# Mutating a minibinder against an HNH nuclease domain-containing protein

The target was an HNH nuclease domain-containing protein from Euphyllophyta.

Target sequence: MAPSTSDREHNGEASSSGAGSKSKEKERPRSFDEKTRTACWRKAAVLAGRHPERWRQDAAGNVVCRRFWSCHGCLCYEYDHIIPFSKGGESTVENCQILQTRVNRSKSDKAWVEKAEMQGFSCDIKFTDKELDVIEMAVYGDVIRPGKQCRCKTVAEMLGQVKSKNQMAACDLPT

Starting binder: MKKMTKEERKAYRKKLTKKLKAAMAEDPKEYFSDPEKIKEFRQIVKDLEKIGSYDGFLDDLKNN

Backbone model:
Amino acid sequence: MAPSTSDREHNGEASSSGAGSKSKEKERPRSFDEKTRTACWRKAAVLAGRHPERWRQDAAGNVVCRRFWSCHGCLCYEYDHIIPFSKGGESTVENCQILQTRVNRSKSDKAWVEKAEMQGFSCDIKFTDKELDVIEMAVYGDVIRPGKQCRCKTVAEMLGQVKSKNQMAACDLPT
Amino acid sequence: MKKMTKEERKAYRKKLTKKLKAAMAEDPKEYFSDPEKIKEFRQIVKDLEKIGSYDGFLDDLKNN
């Protein structure tokens, strides 16, 4: 079997390393792109006392950590189509929400799910503030508070070749 | 609650810190998906709080 959608029909597979170079993916994309995911994260509810670049609440009110994208724990989340893609929902910021992984998988492809129903799917483990501090330390190597500036460090700053300004925290996970 | 000596508290904190560092060396996504590991994690943090007279590690966490 050598179907055009299988391993073989793209015999230039060794040469076509740039996944983002495929313009055909632009038409009604199933996945949210990075720009859309960033905007989606930024519209999610903030968690009081926690930095909004690292922590948010999902649409059901669950605490999630930004670096726990696509995992199975209670702090894990996924980007969800409010109107499912299979039912015509577009992959836009307006149709994007964050849901705790457990909630998202229980919602599945249902076209309409109320917030109260989503809360019923939620993981029952609630970490304390001190537990969240330890988790944040484990994931990010520091703990930051709302209002602390954070940005992506340049390669030179990571190597110590240029001084970091104002002790800015990292925006993303180095690992 | 029985009062530990300073040396006993220091040794206990060292033991708990070693356990927590081992937990932190695992993949956090996998670690915090396992209910038994979460129970252990929560007990470690609780025990570290109880011995808060040894301030170095816990103070950094509590001040955040």

Every structure and effect reported here came from a model's prediction of the interface, not from measurement.

## Candidate 1

Mutating binder isoleucine 38 to glutamate, phenylalanine 41 to tryptophan and glutamate 49 to leucine gave a far worse ranking than the start. The binder docked differently: position 38 left target Ile125 and Phe127, Trp41 missed target Glu131 and Val134, and Leu49 could not keep the salt bridge to target Lys130.

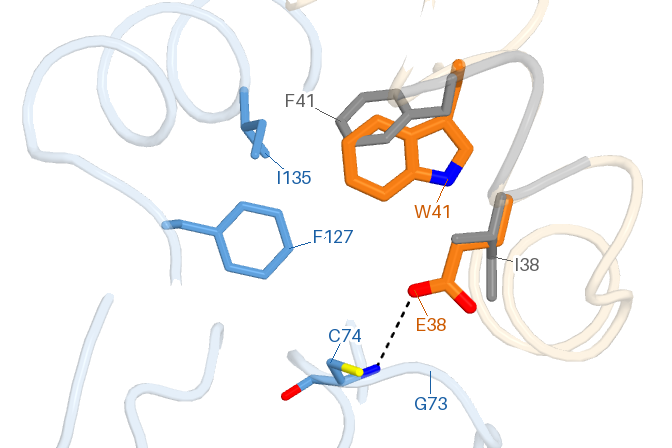
Phenylalanine 41 to tryptophan and isoleucine 38 to glutamate (old gray, new orange), overlaid in the new pose near target Cys74, Phe127 and Ile135 (blue). Throughout, dashed lines are the polar contacts of just the one model drawn; the text follows the consensus of the predictions, so the two can differ.

## Candidate 2

Phenylalanine 32 to tyrosine with phenylalanine 41 to tyrosine was predicted to be strongly deleterious. Both rings kept their partners in a shifted pose, and Tyr41 added a hydrogen bond to the backbone of target Glu131. The contacts left the decline unexplained, though burying hydroxyl groups can be costly.

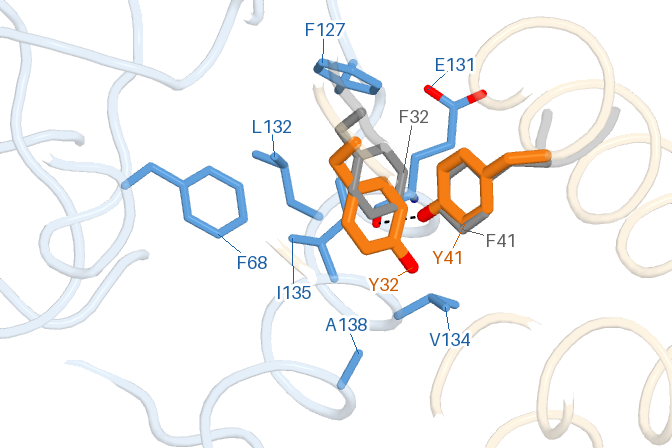
Phenylalanines 32 and 41 to tyrosine, near target Phe68, Phe127, Glu131 and Ile135.

## Candidate 3

With arginine 42 to tyrosine, lysine 62 to aspartate and asparagine 64 to tryptophan, the binder ranked far worse and could not be placed reliably. Only Arg42 had made steady contacts, so losing its salt bridge to target Glu131 was a plausible cause.

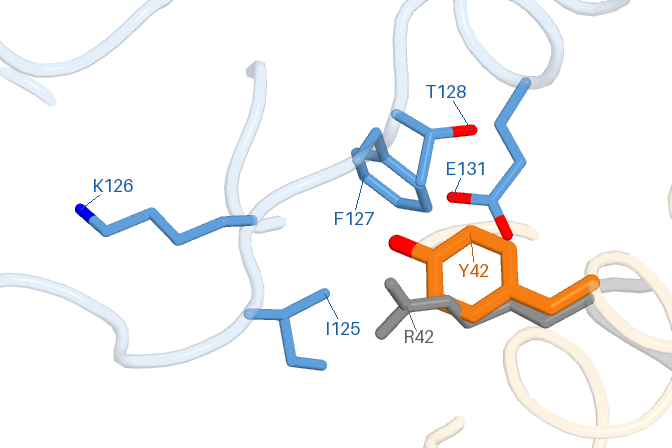
Arginine 42 to tyrosine, superimposed on the earlier pose beside target Lys126 and Glu131.

## Candidate 4

Phenylalanine 32 to histidine and serine 33 to asparagine weakened predicted binding greatly. His32 still met target Phe68 and Ile135, but a polar ring probably suited these hydrophobic partners less. The binder shifted, losing the hydrogen bonds from Ser33 and Lys29 to the target backbone at Gly73 and Trp69.

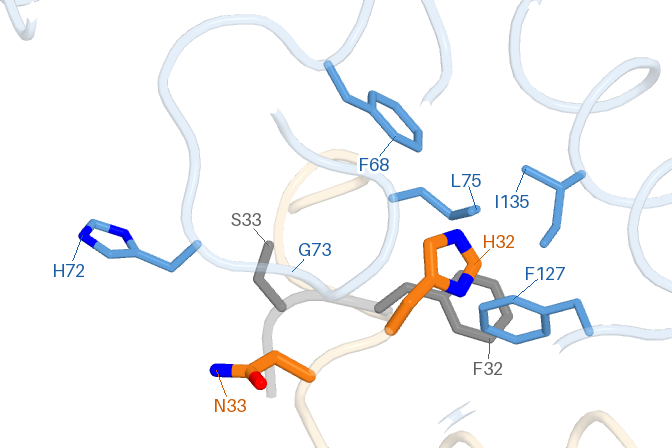
Phenylalanine 32 to histidine and serine 33 to asparagine, near target Phe68, Gly73 and Ile135.

## Candidate 5

Arginine 42 to lysine with leucine 58 to methionine ranked better, replacing the start as the incumbent. Lys42 preserved the bonds to target Glu131 and the Lys126 backbone while also touching Phe127. Unlike leucine, the flexible Met58 settled against target Asp133, Val134 and Met137. As the pose shifted, binder Tyr54 engaged target Lys130 and Val134, while binder Leu20 left Val134. Fuller coverage of this target helix probably helped, although neither mutation was tested alone.

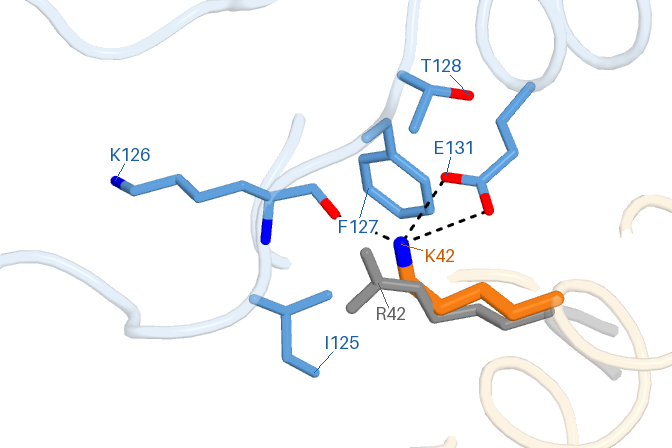
Arginine 42 to lysine, beside target Lys126, Phe127 and Glu131.

## Candidate 6

A candidate combining phenylalanine 41 to tyrosine, methionine 58 to histidine and lysine 62 to tryptophan was predicted to bind far more weakly. Tyr41 lost target Phe127, His58 lost target Asp133 and Val134, and binder Tyr54 gave up its hydrogen bond. New bonds to the target backbone at Glu131 and Met137 apparently did not compensate.

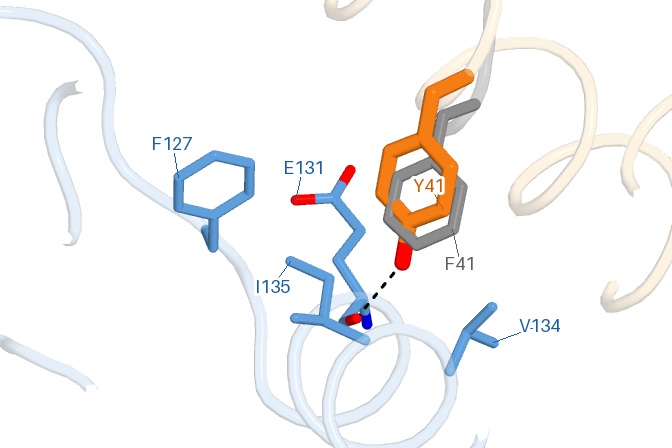
Phenylalanine 41 to tyrosine, overlaid in the new pose with target Phe127, Glu131 and Val134.

## Candidate 7

Isoleucine 38 to threonine, phenylalanine 41 to glutamine and lysine 62 to leucine were predicted to be neutral together and were not kept. Thr38 retained isoleucine's partners. Gln41 surrendered target Phe127 and Ile135, whereas Leu62 reached a wider target patch including Asp142 and Arg151. Gains may have offset losses.

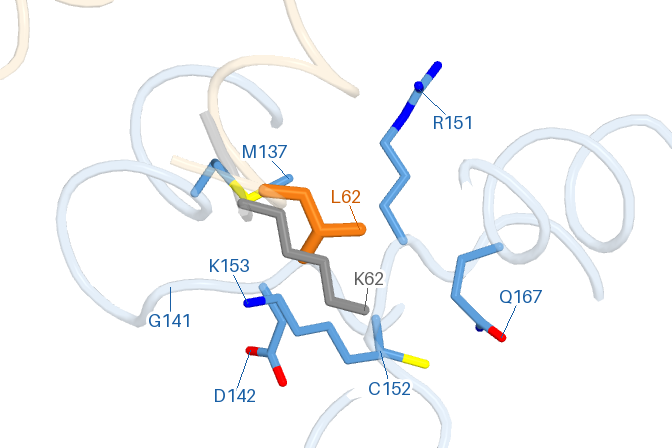
Lysine 62 to leucine, overlaid in the new pose with target Met137, Asp142 and Arg151.

## Candidate 8

After lysine 42 to histidine, valine 45 to aspartate and tyrosine 54 to isoleucine, the design ranked far worse. No dependable pose emerged. Binder Lys42 and Val45 had both touched target Glu131, so removing a positive charge and adding a negative one there may have caused repulsion.

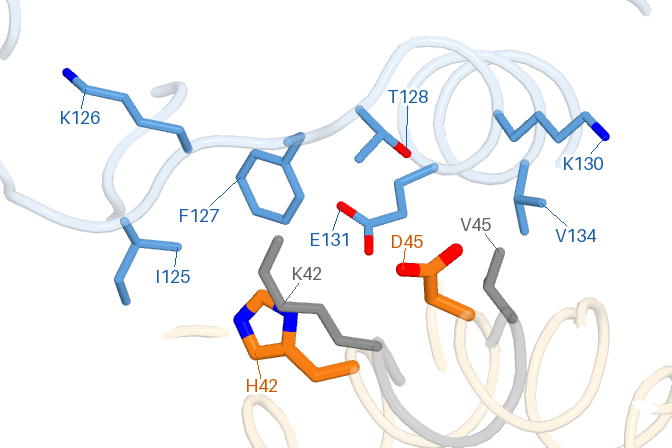
Lysine 42 to histidine and valine 45 to aspartate, superimposed on the earlier pose near target Lys130 and Glu131.

## Candidate 9

Lysine 29 to arginine, lysine 50 to glutamate and lysine 62 to phenylalanine yielded a new incumbent, predicted to bind more tightly. Arg29 hydrogen-bonded to the target backbone at Arg67, Trp69 and Ser70, a role suited to arginine's several donor groups. Phe62 kept target Met137 and added Asp142, while Glu50 made no lasting contact. Binder Leu20 and Met24 also closed onto target Val134. The benefit could not be assigned to one mutation.

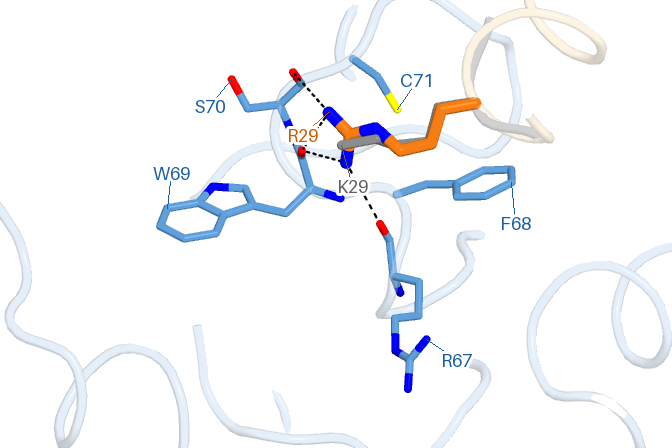
Lysine 29 to arginine, beside target Arg67 through Cys71.

## Candidate 10

Methionine 24 to phenylalanine with phenylalanine 41 to lysine ranked far worse, leaving the pose uncertain. Both original residues had covered hydrophobic target surface around Val134. A rigid ring at 24 may have fitted poorly, and a charge at 41 would have been costly to bury.

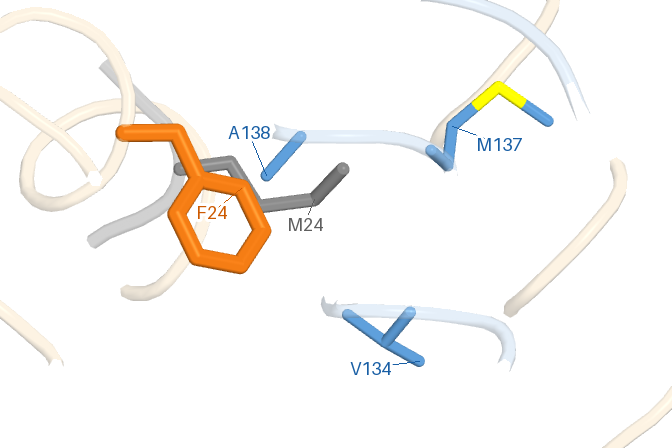
Methionine 24 to phenylalanine, superimposed on the earlier pose near target Val134, Met137 and Ala138.

## Candidate 11

Lysine 42 to glutamate, methionine 58 to asparagine and leucine 61 to lysine were predicted to be highly deleterious. Glu42 put a like charge beside target Glu131, and positions 58 and 61 both left target Met137. Repulsion and lost hydrophobic packing probably acted together.

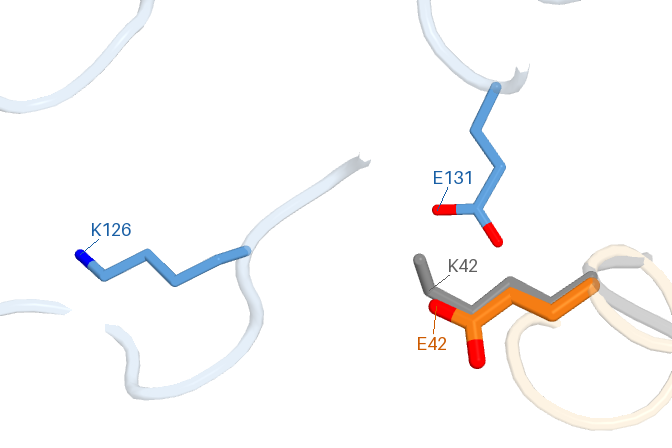
Lysine 42 to glutamate, overlaid in the new pose with target Lys126 and Glu131.

## Candidate 12

With leucine 20 to isoleucine, arginine 29 to serine and lysine 42 to arginine, predicted binding was much weaker. Ile20 and Arg42 kept their predecessors' contacts. The short Ser29 still touched target Phe68 and Cys71 but lost the hydrogen bonds to that loop, a likely contributor.

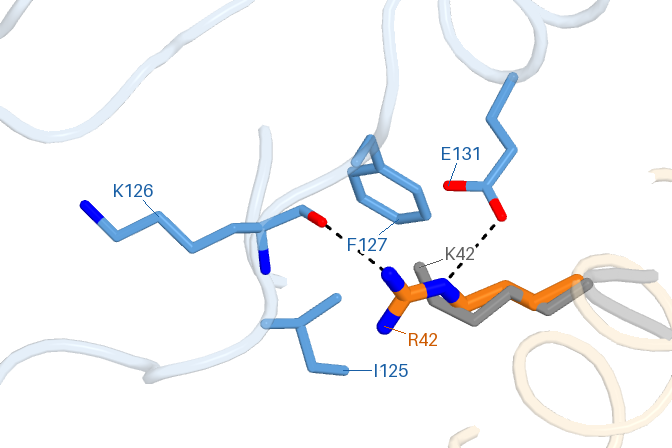
Lysine 42 to arginine, beside target Ile125, Lys126, Phe127 and Glu131.

## Candidate 13

Lysine 15 to glutamate and glutamate 40 to aspartate left the ranking about the same, and the incumbent stayed. Neither position engaged the target consistently before or after, which probably explained the tolerance.

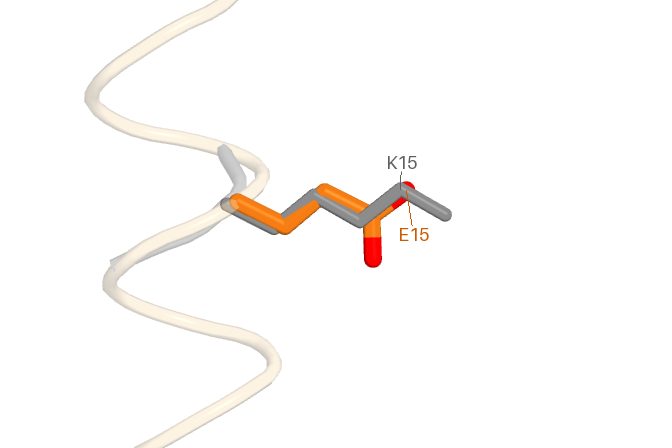
Lysine 15 to glutamate, with no target residue close enough to draw.

## Candidate 14

Phenylalanine 32 to glutamine plus glutamate 49 to leucine ranked far worse. Gln32 abandoned target Phe127 and Ile135 for Phe68, Gly73 and a backbone hydrogen bond at Leu75, while Leu49 stayed against target Lys130. Binder Met24 also lost target Val134 and Met137, suggesting that poorer hydrophobic packing outweighed the new bond.

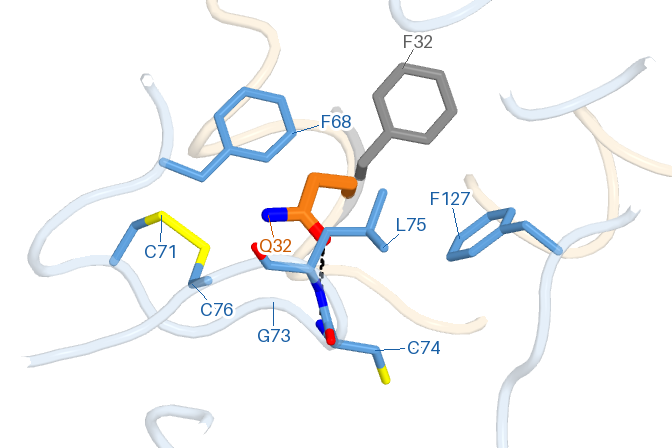
Phenylalanine 32 to glutamine, near target Phe68, Gly73, Leu75 and Phe127.

## Candidate 15

Mutating tyrosine 54 to alanine and aspartate 55 to proline was predicted to weaken binding sharply. Position 54 lost target Lys130 and Val134, and binder Leu61 left target Met137. Proline may also have disturbed the binder's fourth helix, so the missing ring alone could not be blamed.

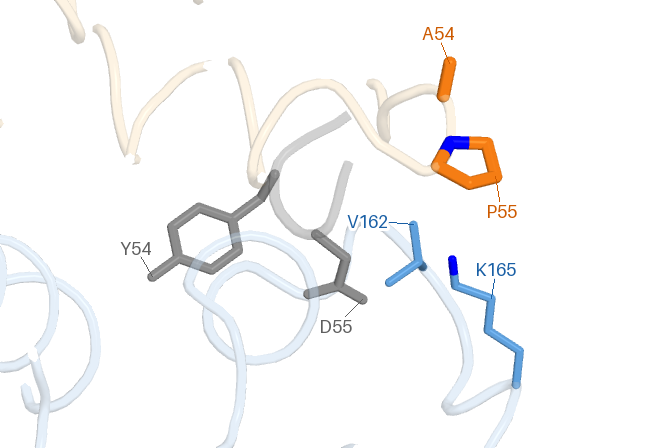
Tyrosine 54 to alanine and aspartate 55 to proline, overlaid in the new pose near target Val162 and Lys165.

## Candidate 16

For threonine 5 to serine, glycine 56 to isoleucine and aspartate 59 to serine, the predicted effect was neutral, and none was carried forward. Old and new residues alike lacked stable contact with the target.

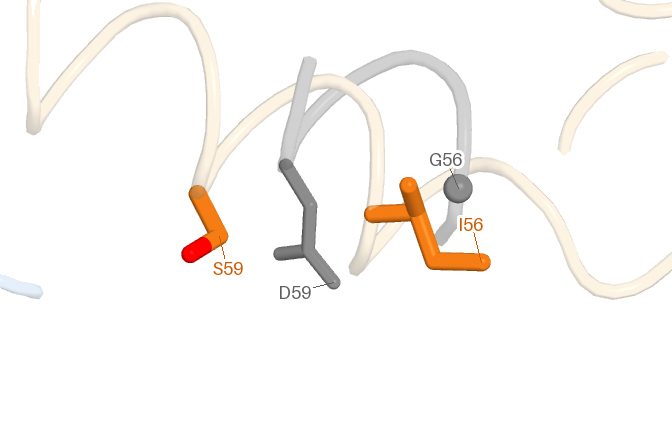
Aspartate 59 to serine and glycine 56 to isoleucine, with no target residue in drawing range.

## Candidate 17

Glutamate 49 to alanine, tyrosine 54 to leucine and leucine 61 to glutamate ranked about level with the incumbent, which was retained. Ala49 touched target Lys130 and Glu131, but positions 54 and 61 disengaged. A shift brought binder Leu20 onto target Ala138 and binder Met24 onto target Phe68 and Val139, perhaps compensating.

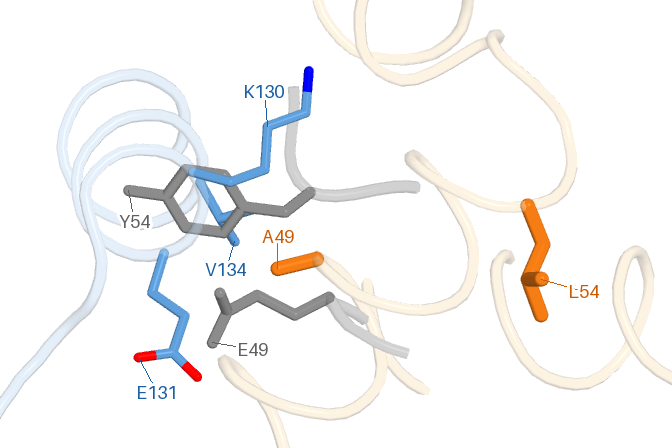
Glutamate 49 to alanine and tyrosine 54 to leucine, overlaid in the new pose near target Lys130, Glu131 and Val134.

## Candidate 18

Carrying methionine 24 to proline, arginine 29 to serine and valine 45 to isoleucine, this candidate was predicted to bind much more weakly. Pro24, a poor helix former, only grazed target Ala138, and Ser29 again lacked arginine's hydrogen bonds. These losses presumably outweighed the new contact of Ile45 with target Val134.

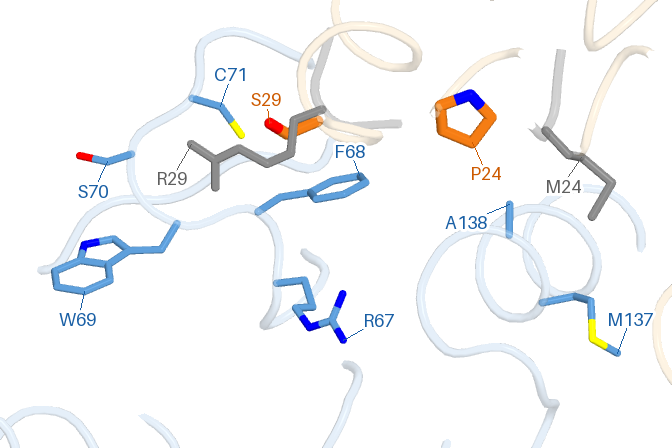
Arginine 29 to serine and methionine 24 to proline, near target Arg67 through Cys71, Met137 and Ala138.

## Candidate 19

Proline 28 to glycine with lysine 42 to arginine ranked far worse. Gly28 lost target Val139 and scarcely reached Phe68, while Arg42 kept its salt bridge but left target Phe127. Binder Leu20 and Met24 also withdrew from target Val134. Reduced packing was the probable cost, and either mutation could have contributed.

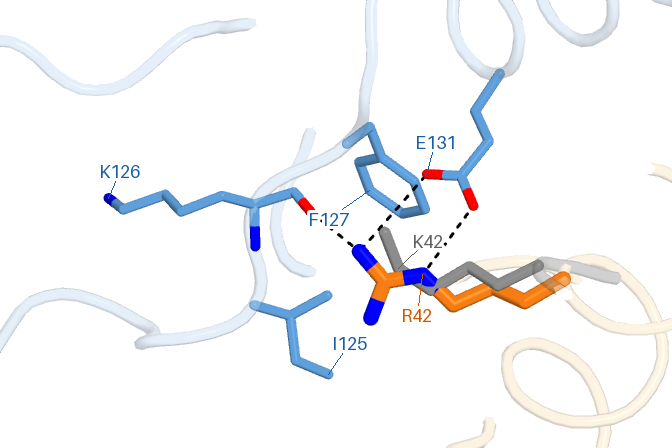
Lysine 42 to arginine, near target Lys126, Phe127 and Glu131.

## What the predictions favored

Candidate 9 was the best design and ranked far better than the start. It carried lysine 29 to arginine, arginine 42 to lysine, lysine 50 to glutamate, leucine 58 to methionine and lysine 62 to phenylalanine.

Final binder: MKKMTKEERKAYRKKLTKKLKAAMAEDPREYFSDPEKIKEFKQIVKDLEEIGSYDGFMDDLFNN

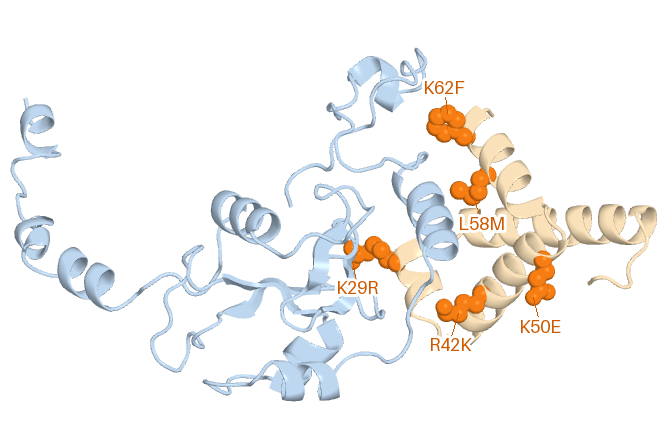
The final complex, with the target pale blue, the binder pale orange and side chains differing from the start as orange spheres.

Because mutations always came in groups, preferences at single positions remained inferences. The predictions favored hydrophobic coverage of the target from Phe127 to Val139, supplied by binder Met24, Pro28, Phe32, Ile38, Phe41, Met58 and Phe62. Around this core they favored a positive side chain at binder position 42, preferably lysine, facing target Glu131, and hydrogen bonds from binder Arg29 and Ser33 to the backbone of the target loop spanning Arg67 to Gly73.

The predictions disfavored designs with a neutral or acidic residue at 42, a more polar one at 32, serine at 29, glycine at 28, or a new helical proline at 24 or 55. Binder Phe41, Tyr54 and Leu61 were replaced without predicted loss only when other contacts formed, whereas mutations confined to positions off the interface made little difference.